Designing a minibinder against an anti-anti-sigma factor from Lentzea xinjiangensis

The target is an anti-anti-sigma factor from Lentzea xinjiangensis; the sequence may be one domain of it.

Target: MPCLLELAESERMTLRGCDSTTASQRMLRVRSSRPEPTRTIVELIGEVDMSTTCDLAAQLHTHLEESRRLVIDMSKLRFLSASGLNVLVAASNDARERGVPLSLKGGDVVQHVFEVAGLRAYFDFVDG
Starting binder: SNFTDEEIVFLIELASDLLENRFGKRVGDEVKRRAYKAFEKNLEDKKALDKLANAIRPFIPLAMEGKKIYLEKAEELLREVEN

Every structure and every verdict on binding given here was computed, and none has been tested at the bench.

1. The first variant carried three changes: leucine in place of Phe23, glutamate in place of Arg57 and lysine in place of Arg79. Predicted binding was reduced, so the working design stayed as it was. Arg57, on the binder's third helix, had formed a salt bridge with target Glu115 and hydrogen bonds to the backbone of target Glu115 and Val116. Glu57 kept only marginal contacts. Placing a negative charge near Glu115 probably hurt, though Leu23 also lost the contact of Phe23 with target Ala8.

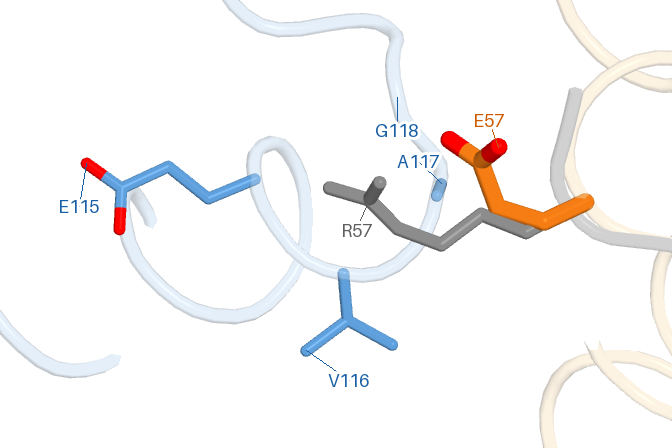
Close-up of glutamate in place of Arg57, with the old side chain gray, the new one orange and target residues Glu115, Val116, Ala117 and Gly118 blue. Each close-up shows one of several predicted models, with close polar atoms joined by dashes; the text counts only contacts that most of the models share.

2. Next came valine in place of Leu11, isoleucine in place of Arg22 and tryptophan in place of Arg57. This variant is expected to be a much weaker binder, and nothing was carried forward. In the working design, Leu11 on the first helix rested against target Val116, and Arg57 held target Glu115. The model gave no reliable placement for the variant, so its contacts cannot be read. Tryptophan has no charge to pair with Glu115, which may have contributed.

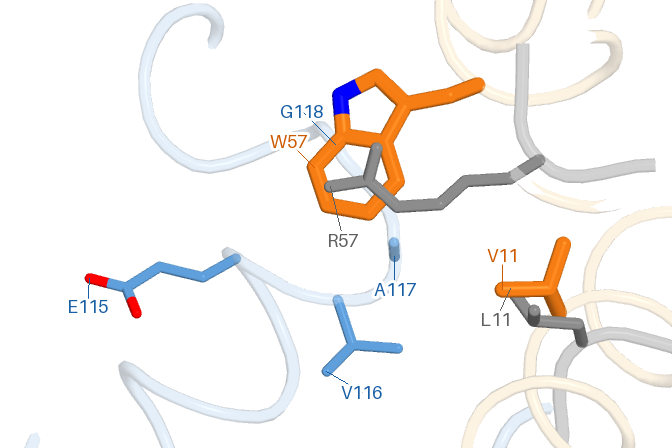
Close-up of tryptophan in place of Arg57 and valine in place of Leu11, with target residues Glu115, Val116, Ala117 and Gly118.

3. Valine in place of Arg22, lysine in place of Arg26 and methionine in place of Glu75 were tried together. Predicted binding was essentially unchanged, and the working design was kept. Arg26 on the second helix had hydrogen-bonded to target Ser10, and Glu75 on the fourth to the backbone of target Leu4; their replacements made no lasting contact. The binder shifted in the model, and Glu65 picked up a hydrogen bond to target Tyr122. That gain may have offset the losses.

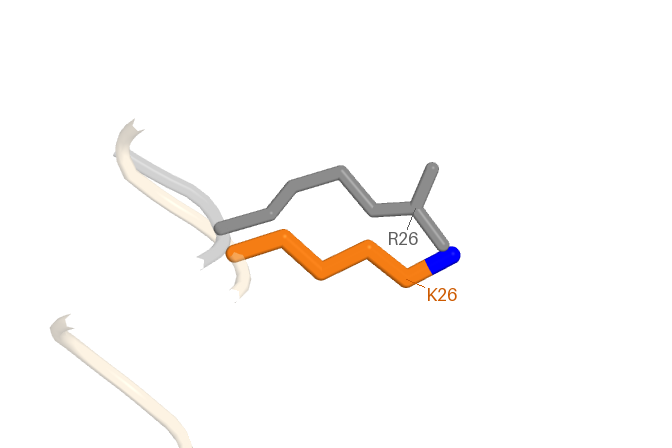
Close-up of lysine in place of Arg26, with the old binder laid onto the new pose; no target residue is close enough to be drawn.

4. The next variant had leucine in place of Glu7, leucine in place of Glu13 and tyrosine in place of Leu78. It is strongly disfavored by the calculation, and the working design did not change. Glu7, on the first helix, hydrogen-bonded to target His112 and lay against target Val116, while Glu13 and Leu78 made only slight contacts. No dependable pose emerged for the variant. Leucine cannot replace the hydrogen bond to His112, a plausible part of the problem.

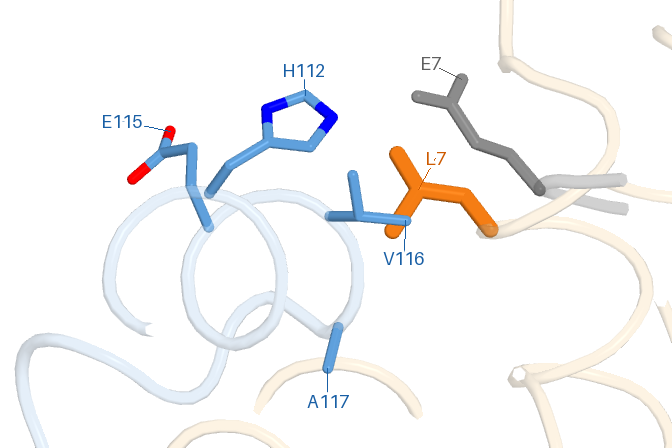
Close-up of leucine in place of Glu7, with the variant laid onto the earlier design's pose and target residues His112, Glu115, Val116 and Ala117.

5. Tyrosine in place of Ile60 was tested alone. The change is predicted to be deleterious, so Ile60 stayed. This third-helix residue sat against target Leu119, and tyrosine did too. Elsewhere, Phe10 lost its contact with target Val116 and Phe23 its contact with target Ala8. Tyrosine's added polarity and bulk may suit this nonpolar spot less well than isoleucine.

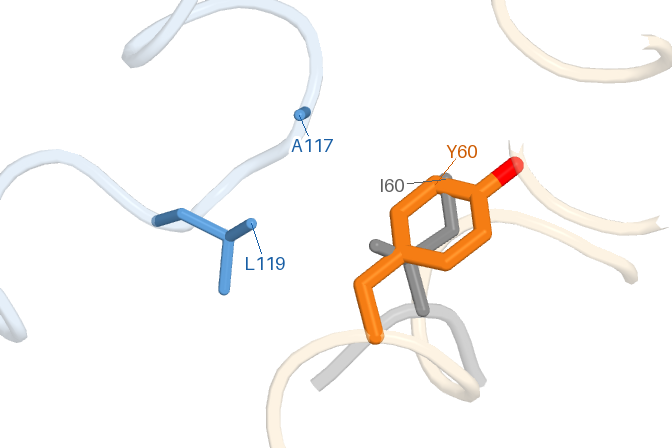
Close-up of tyrosine in place of Ile60, with target residues Ala117 and Leu119.

6. Valine in place of Ile56 was another single change. Predicted binding was improved, and Val56 entered the working design. Neither side chain at this third-helix position made a lasting contact with the target. In the new model Glu65 hydrogen-bonded to target Tyr122, while Arg26 lost its hydrogen bond to target Ser10. The contacts at position 56 do not explain the gain.

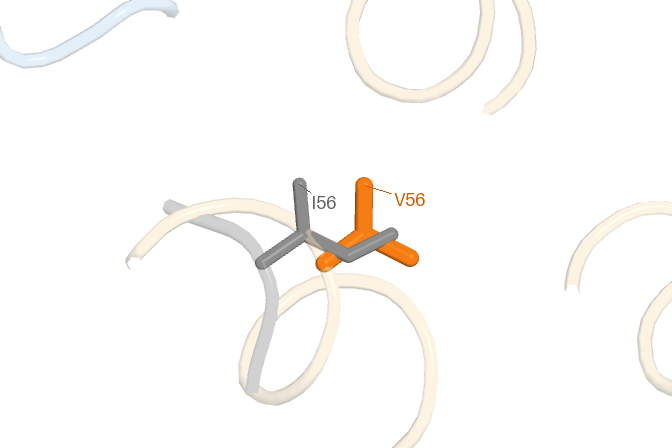
Close-up of valine in place of Ile56; no target residue is close enough to be drawn.

7. Isoleucine in place of Leu14, glutamate in place of Arg22 and arginine in place of Glu72 followed. The combination is predicted to be neutral, and none of it was carried forward. On the first helix, Leu14 touched target Ala82 and Leu85; Ile14 kept both and added Asn86. Position 22 had no lasting contact before or after, and Arg72 weakened the fourth helix's contact with target Leu5. Isoleucine is about as large and nonpolar as leucine, which fits the small effect.

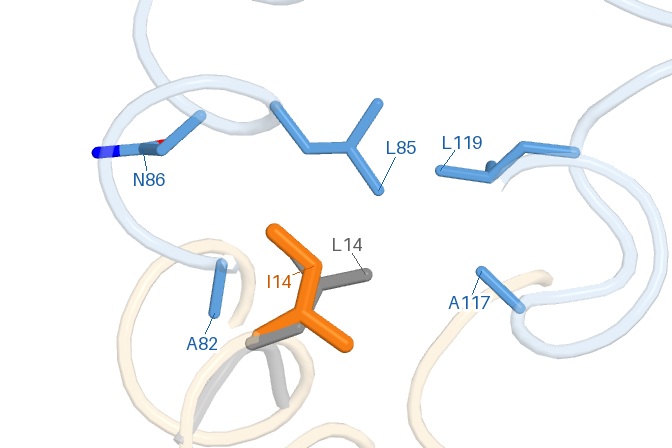
Close-up of isoleucine in place of Leu14, with target residues Ala82, Leu85, Asn86, Ala117 and Leu119.

8. Isoleucine in place of Glu7, tyrosine in place of Phe10 and arginine in place of Glu75 were combined. The variant is expected to bind far more weakly, and the working design was retained. Ile7 lost the hydrogen bond to target His112 and nearly all contact with Val116. Tyr10 still lay against target Ser81, Ala82 and Val113, and even hydrogen-bonded to the backbone of Leu80 and Ser81. Arg75 lost the contacts of Glu75 with target Cys3 and Leu4. The whole pose moved; the missing partner for His112 is one likely cause among several.

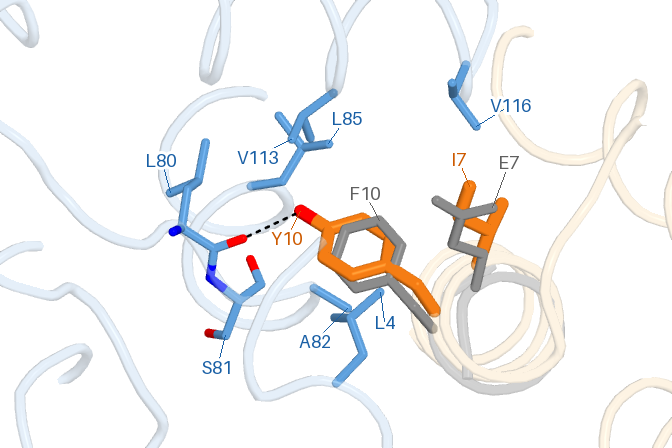
Close-up of tyrosine in place of Phe10 and isoleucine in place of Glu7, with the old binder laid onto the new pose and target residues Leu4, Leu80, Ser81, Ala82, Leu85, Val113 and Val116.

9. Here serine replaced Met64, lysine replaced Glu65 and asparagine replaced Lys68. Predicted binding was severely reduced, and all three original residues stayed. Met64, on the third helix, had reached target Val89, Leu119 and Tyr122; Ser64 kept only Val89. Lys65 lost the hydrogen bond to Tyr122, and Asn68 lost contact with target Leu5 and Ala8. The pose also shifted. Serine is too small and polar to fill methionine's nonpolar role, though the three effects cannot be separated.

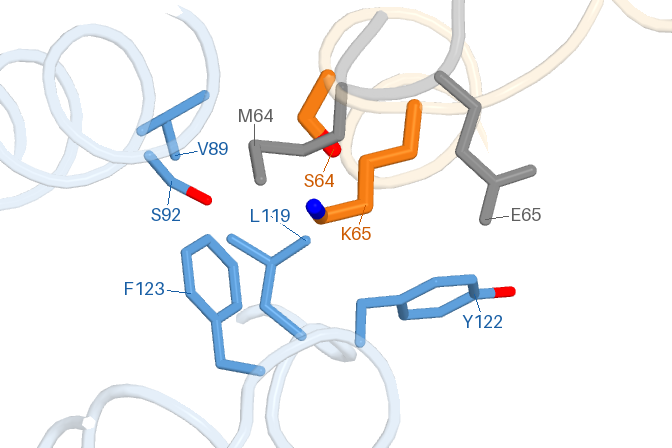
Close-up of serine in place of Met64 and lysine in place of Glu65, with the old binder laid onto the new pose and target residues Val89, Ser92, Leu119, Tyr122 and Phe123.

10. Tyrosine in place of Phe3, methionine in place of Asp17 and alanine in place of Pro61 were introduced together. The trio is favored by the calculation, and all three changes joined the working design. On the first helix, Asp17 had touched only target Asn86; Met17 lay against Ala82, Ser83 and Asn86. Tyr3 and Ala61 had weaker contacts than the residues they replaced, and the pose shifted. Methionine's longer, nonpolar side chain may have helped, but the contributions were not isolated.

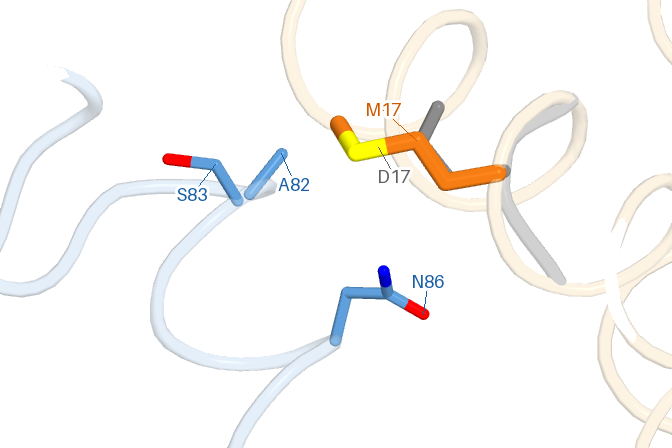
Close-up of methionine in place of Asp17, with the old binder laid onto the new pose and target residues Ala82, Ser83 and Asn86.

11. Tyrosine in place of Glu7, tyrosine in place of Glu44 and methionine in place of Glu65 made up this variant. It is predicted to be a weaker binder, and the working design stood. Tyr7 kept its contact with target Val116 and hydrogen-bonded to that residue's backbone, but no longer to His112. Met65 still touched target Tyr122 without the hydrogen bond, and Tyr44 made no lasting contact. Losing the polar link to His112 may have mattered more than the new bond gained.

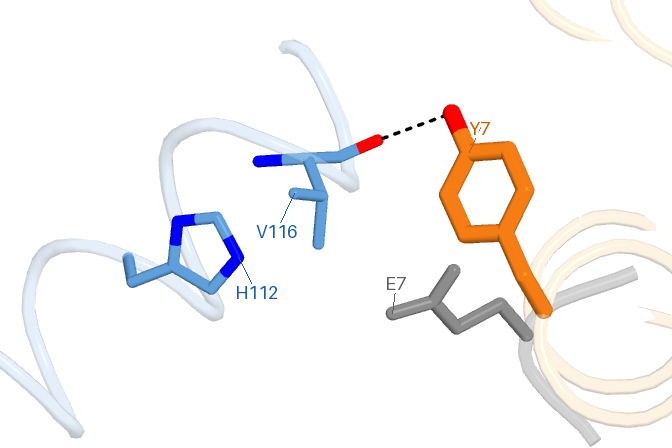
Close-up of tyrosine in place of Glu7, with target residues His112 and Val116.

12. Leucine in place of Met17 was tried alone. Predicted binding was unchanged, so methionine was kept. Both side chains lay against target Ala82, Ser83 and Asn86. They are similar in size and both nonpolar, which probably makes them interchangeable here.

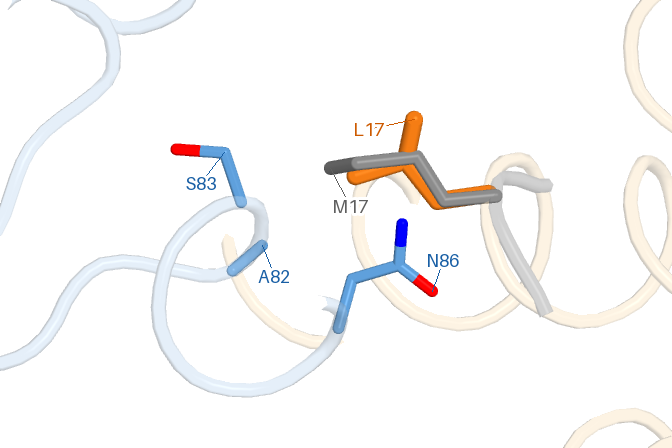
Close-up of leucine in place of Met17, with target residues Ala82, Ser83 and Asn86.

13. The next set was glutamate in place of Val9, glycine in place of Ala15 and aspartate in place of Glu40. The calculation saw no real difference, and the working design remained. Glu9 lost the first helix's contact with target Leu7, and Asp40 lost the second helix's contact with target Leu4. Ala15 had touched nothing. Lys32 also moved away from the like-charged target Arg12, which may have compensated in part.

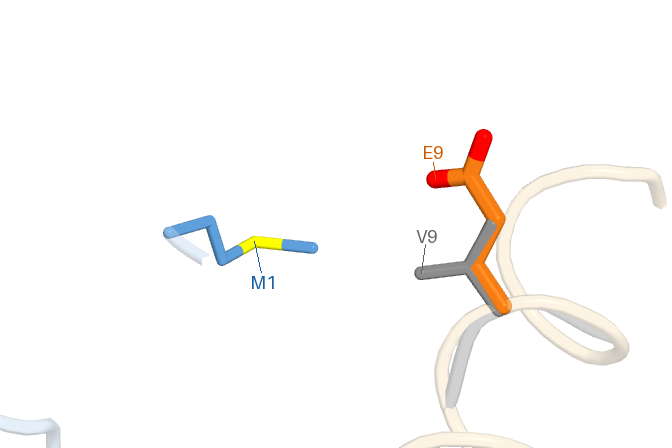
Close-up of glutamate in place of Val9, with the old binder laid onto the new pose and target residue Met1.

14. Asparagine in place of Leu43 was a single change in a loop. It is predicted to be neutral and was not adopted. Leu43 had rested on target Leu4, whereas Asn43 sat against target Met1. One modest contact replaced another, which may be why little changed.

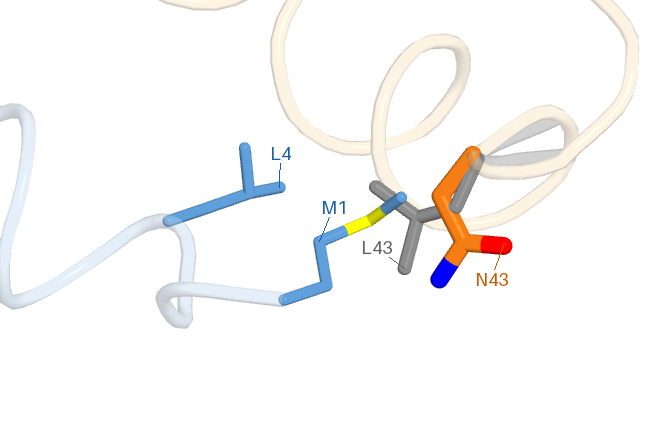
Close-up of asparagine in place of Leu43, with target residues Met1 and Leu4.

15. Lysine in place of Leu11, glycine in place of Glu44 and asparagine in place of Ile60 came together. Predicted binding fell sharply, and the working design was left intact. Lys11 still touched target Val116 and hydrogen-bonded to its backbone; Asn60 still touched Leu119 and hydrogen-bonded to the backbone of Ala117. Yet the pose shifted, and contacts with target Leu4 and Leu7 disappeared. Putting polar groups in two nonpolar spots may have cost more than the new hydrogen bonds returned.

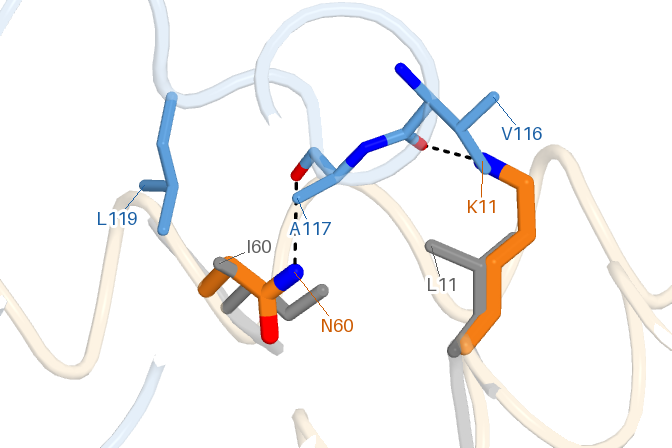
Close-up of asparagine in place of Ile60 and lysine in place of Leu11, with the old binder laid onto the new pose and target residues Val116, Ala117 and Leu119.

16. Serine in place of Glu65 was tested by itself. Predicted binding held steady, and glutamate was kept. Glu65, on the third helix, had touched and hydrogen-bonded to target Tyr122; Ser65 did neither. That hydrogen bond therefore seems to contribute little to the prediction.

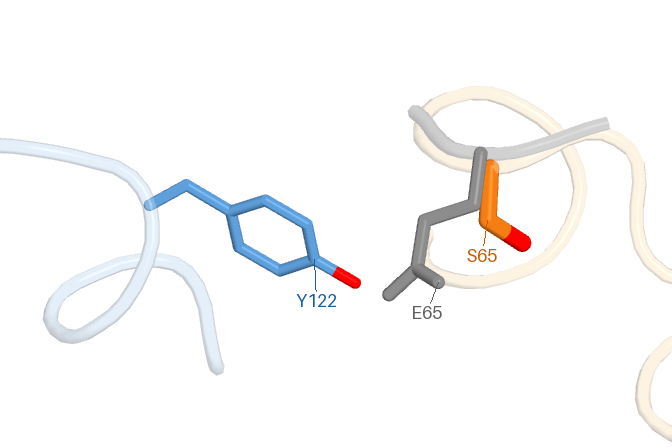
Close-up of serine in place of Glu65, with target residue Tyr122.

17. Phenylalanine in place of Leu18 was also a single change. It is disfavored by the calculation, and Leu18 stayed. Leucine, on the first helix, lay against target Asn86 and Val89. Phenylalanine kept both and added Leu119, yet scored as the weaker choice. The larger ring may fit poorly in this space, although the contacts alone do not show it.

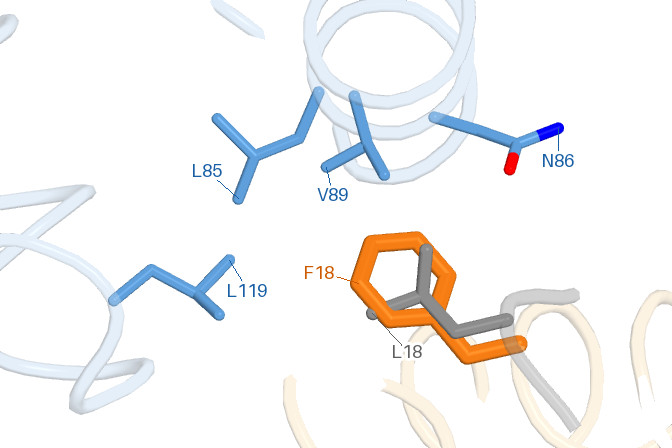
Close-up of phenylalanine in place of Leu18, with target residues Leu85, Asn86, Val89 and Leu119.

The best design overall is the start with four changes: tyrosine at position 3, methionine at 17, valine at 56 and alanine at 61. It is predicted to bind far better than the starting design.

Final binder: SNYTDEEIVFLIELASMLLENRFGKRVGDEVKRRAYKAFEKNLEDKKALDKLANAVRPFIALAMEGKKIYLEKAEELLREVEN

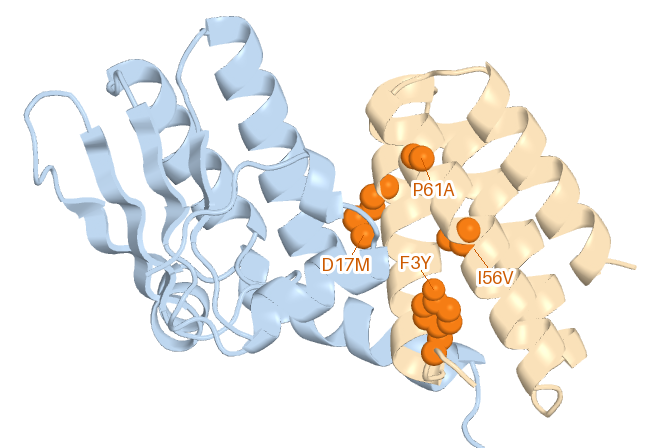
The whole final complex, with the target pale blue, the binder pale orange and the side chains that differ from the start shown as orange spheres.

What this target wants, as far as the predictions show, is a mostly nonpolar surface with a few well-placed polar anchors. On the binder's first helix, they favor a medium-sized nonpolar residue at 17, methionine or leucine, against target Ala82, Ser83 and Asn86. Leucine suits position 18 better than the bulkier phenylalanine. Position 14 appears to accept leucine or isoleucine. On the third helix, Ile60 is preferred to tyrosine against target Leu119, and asparagine appeared only in a variant that did poorly.

Two polar positions deserve care. Glu7 faces target His112, and every variant that replaced it, with leucine, isoleucine or tyrosine, was predicted to be weaker. Arg57 lies by target Glu115 and Val116, and both glutamate and tryptophan there came with losses. Other changes were present each time, so keeping both residues is a sensible default, not a proven need. The same caution covers Leu11, Phe10 and Met64, whose replacements appeared only in poorly ranked combinations.

Elsewhere there is more freedom: Leu43 and Glu65 each tolerated a single polar substitution. Valine at 56 helped without touching the target, a reminder that contacts do not account for every gain. The predictions advise against bulk at 18 and 60, and against assuming that an added contact or hydrogen bond means a better binder.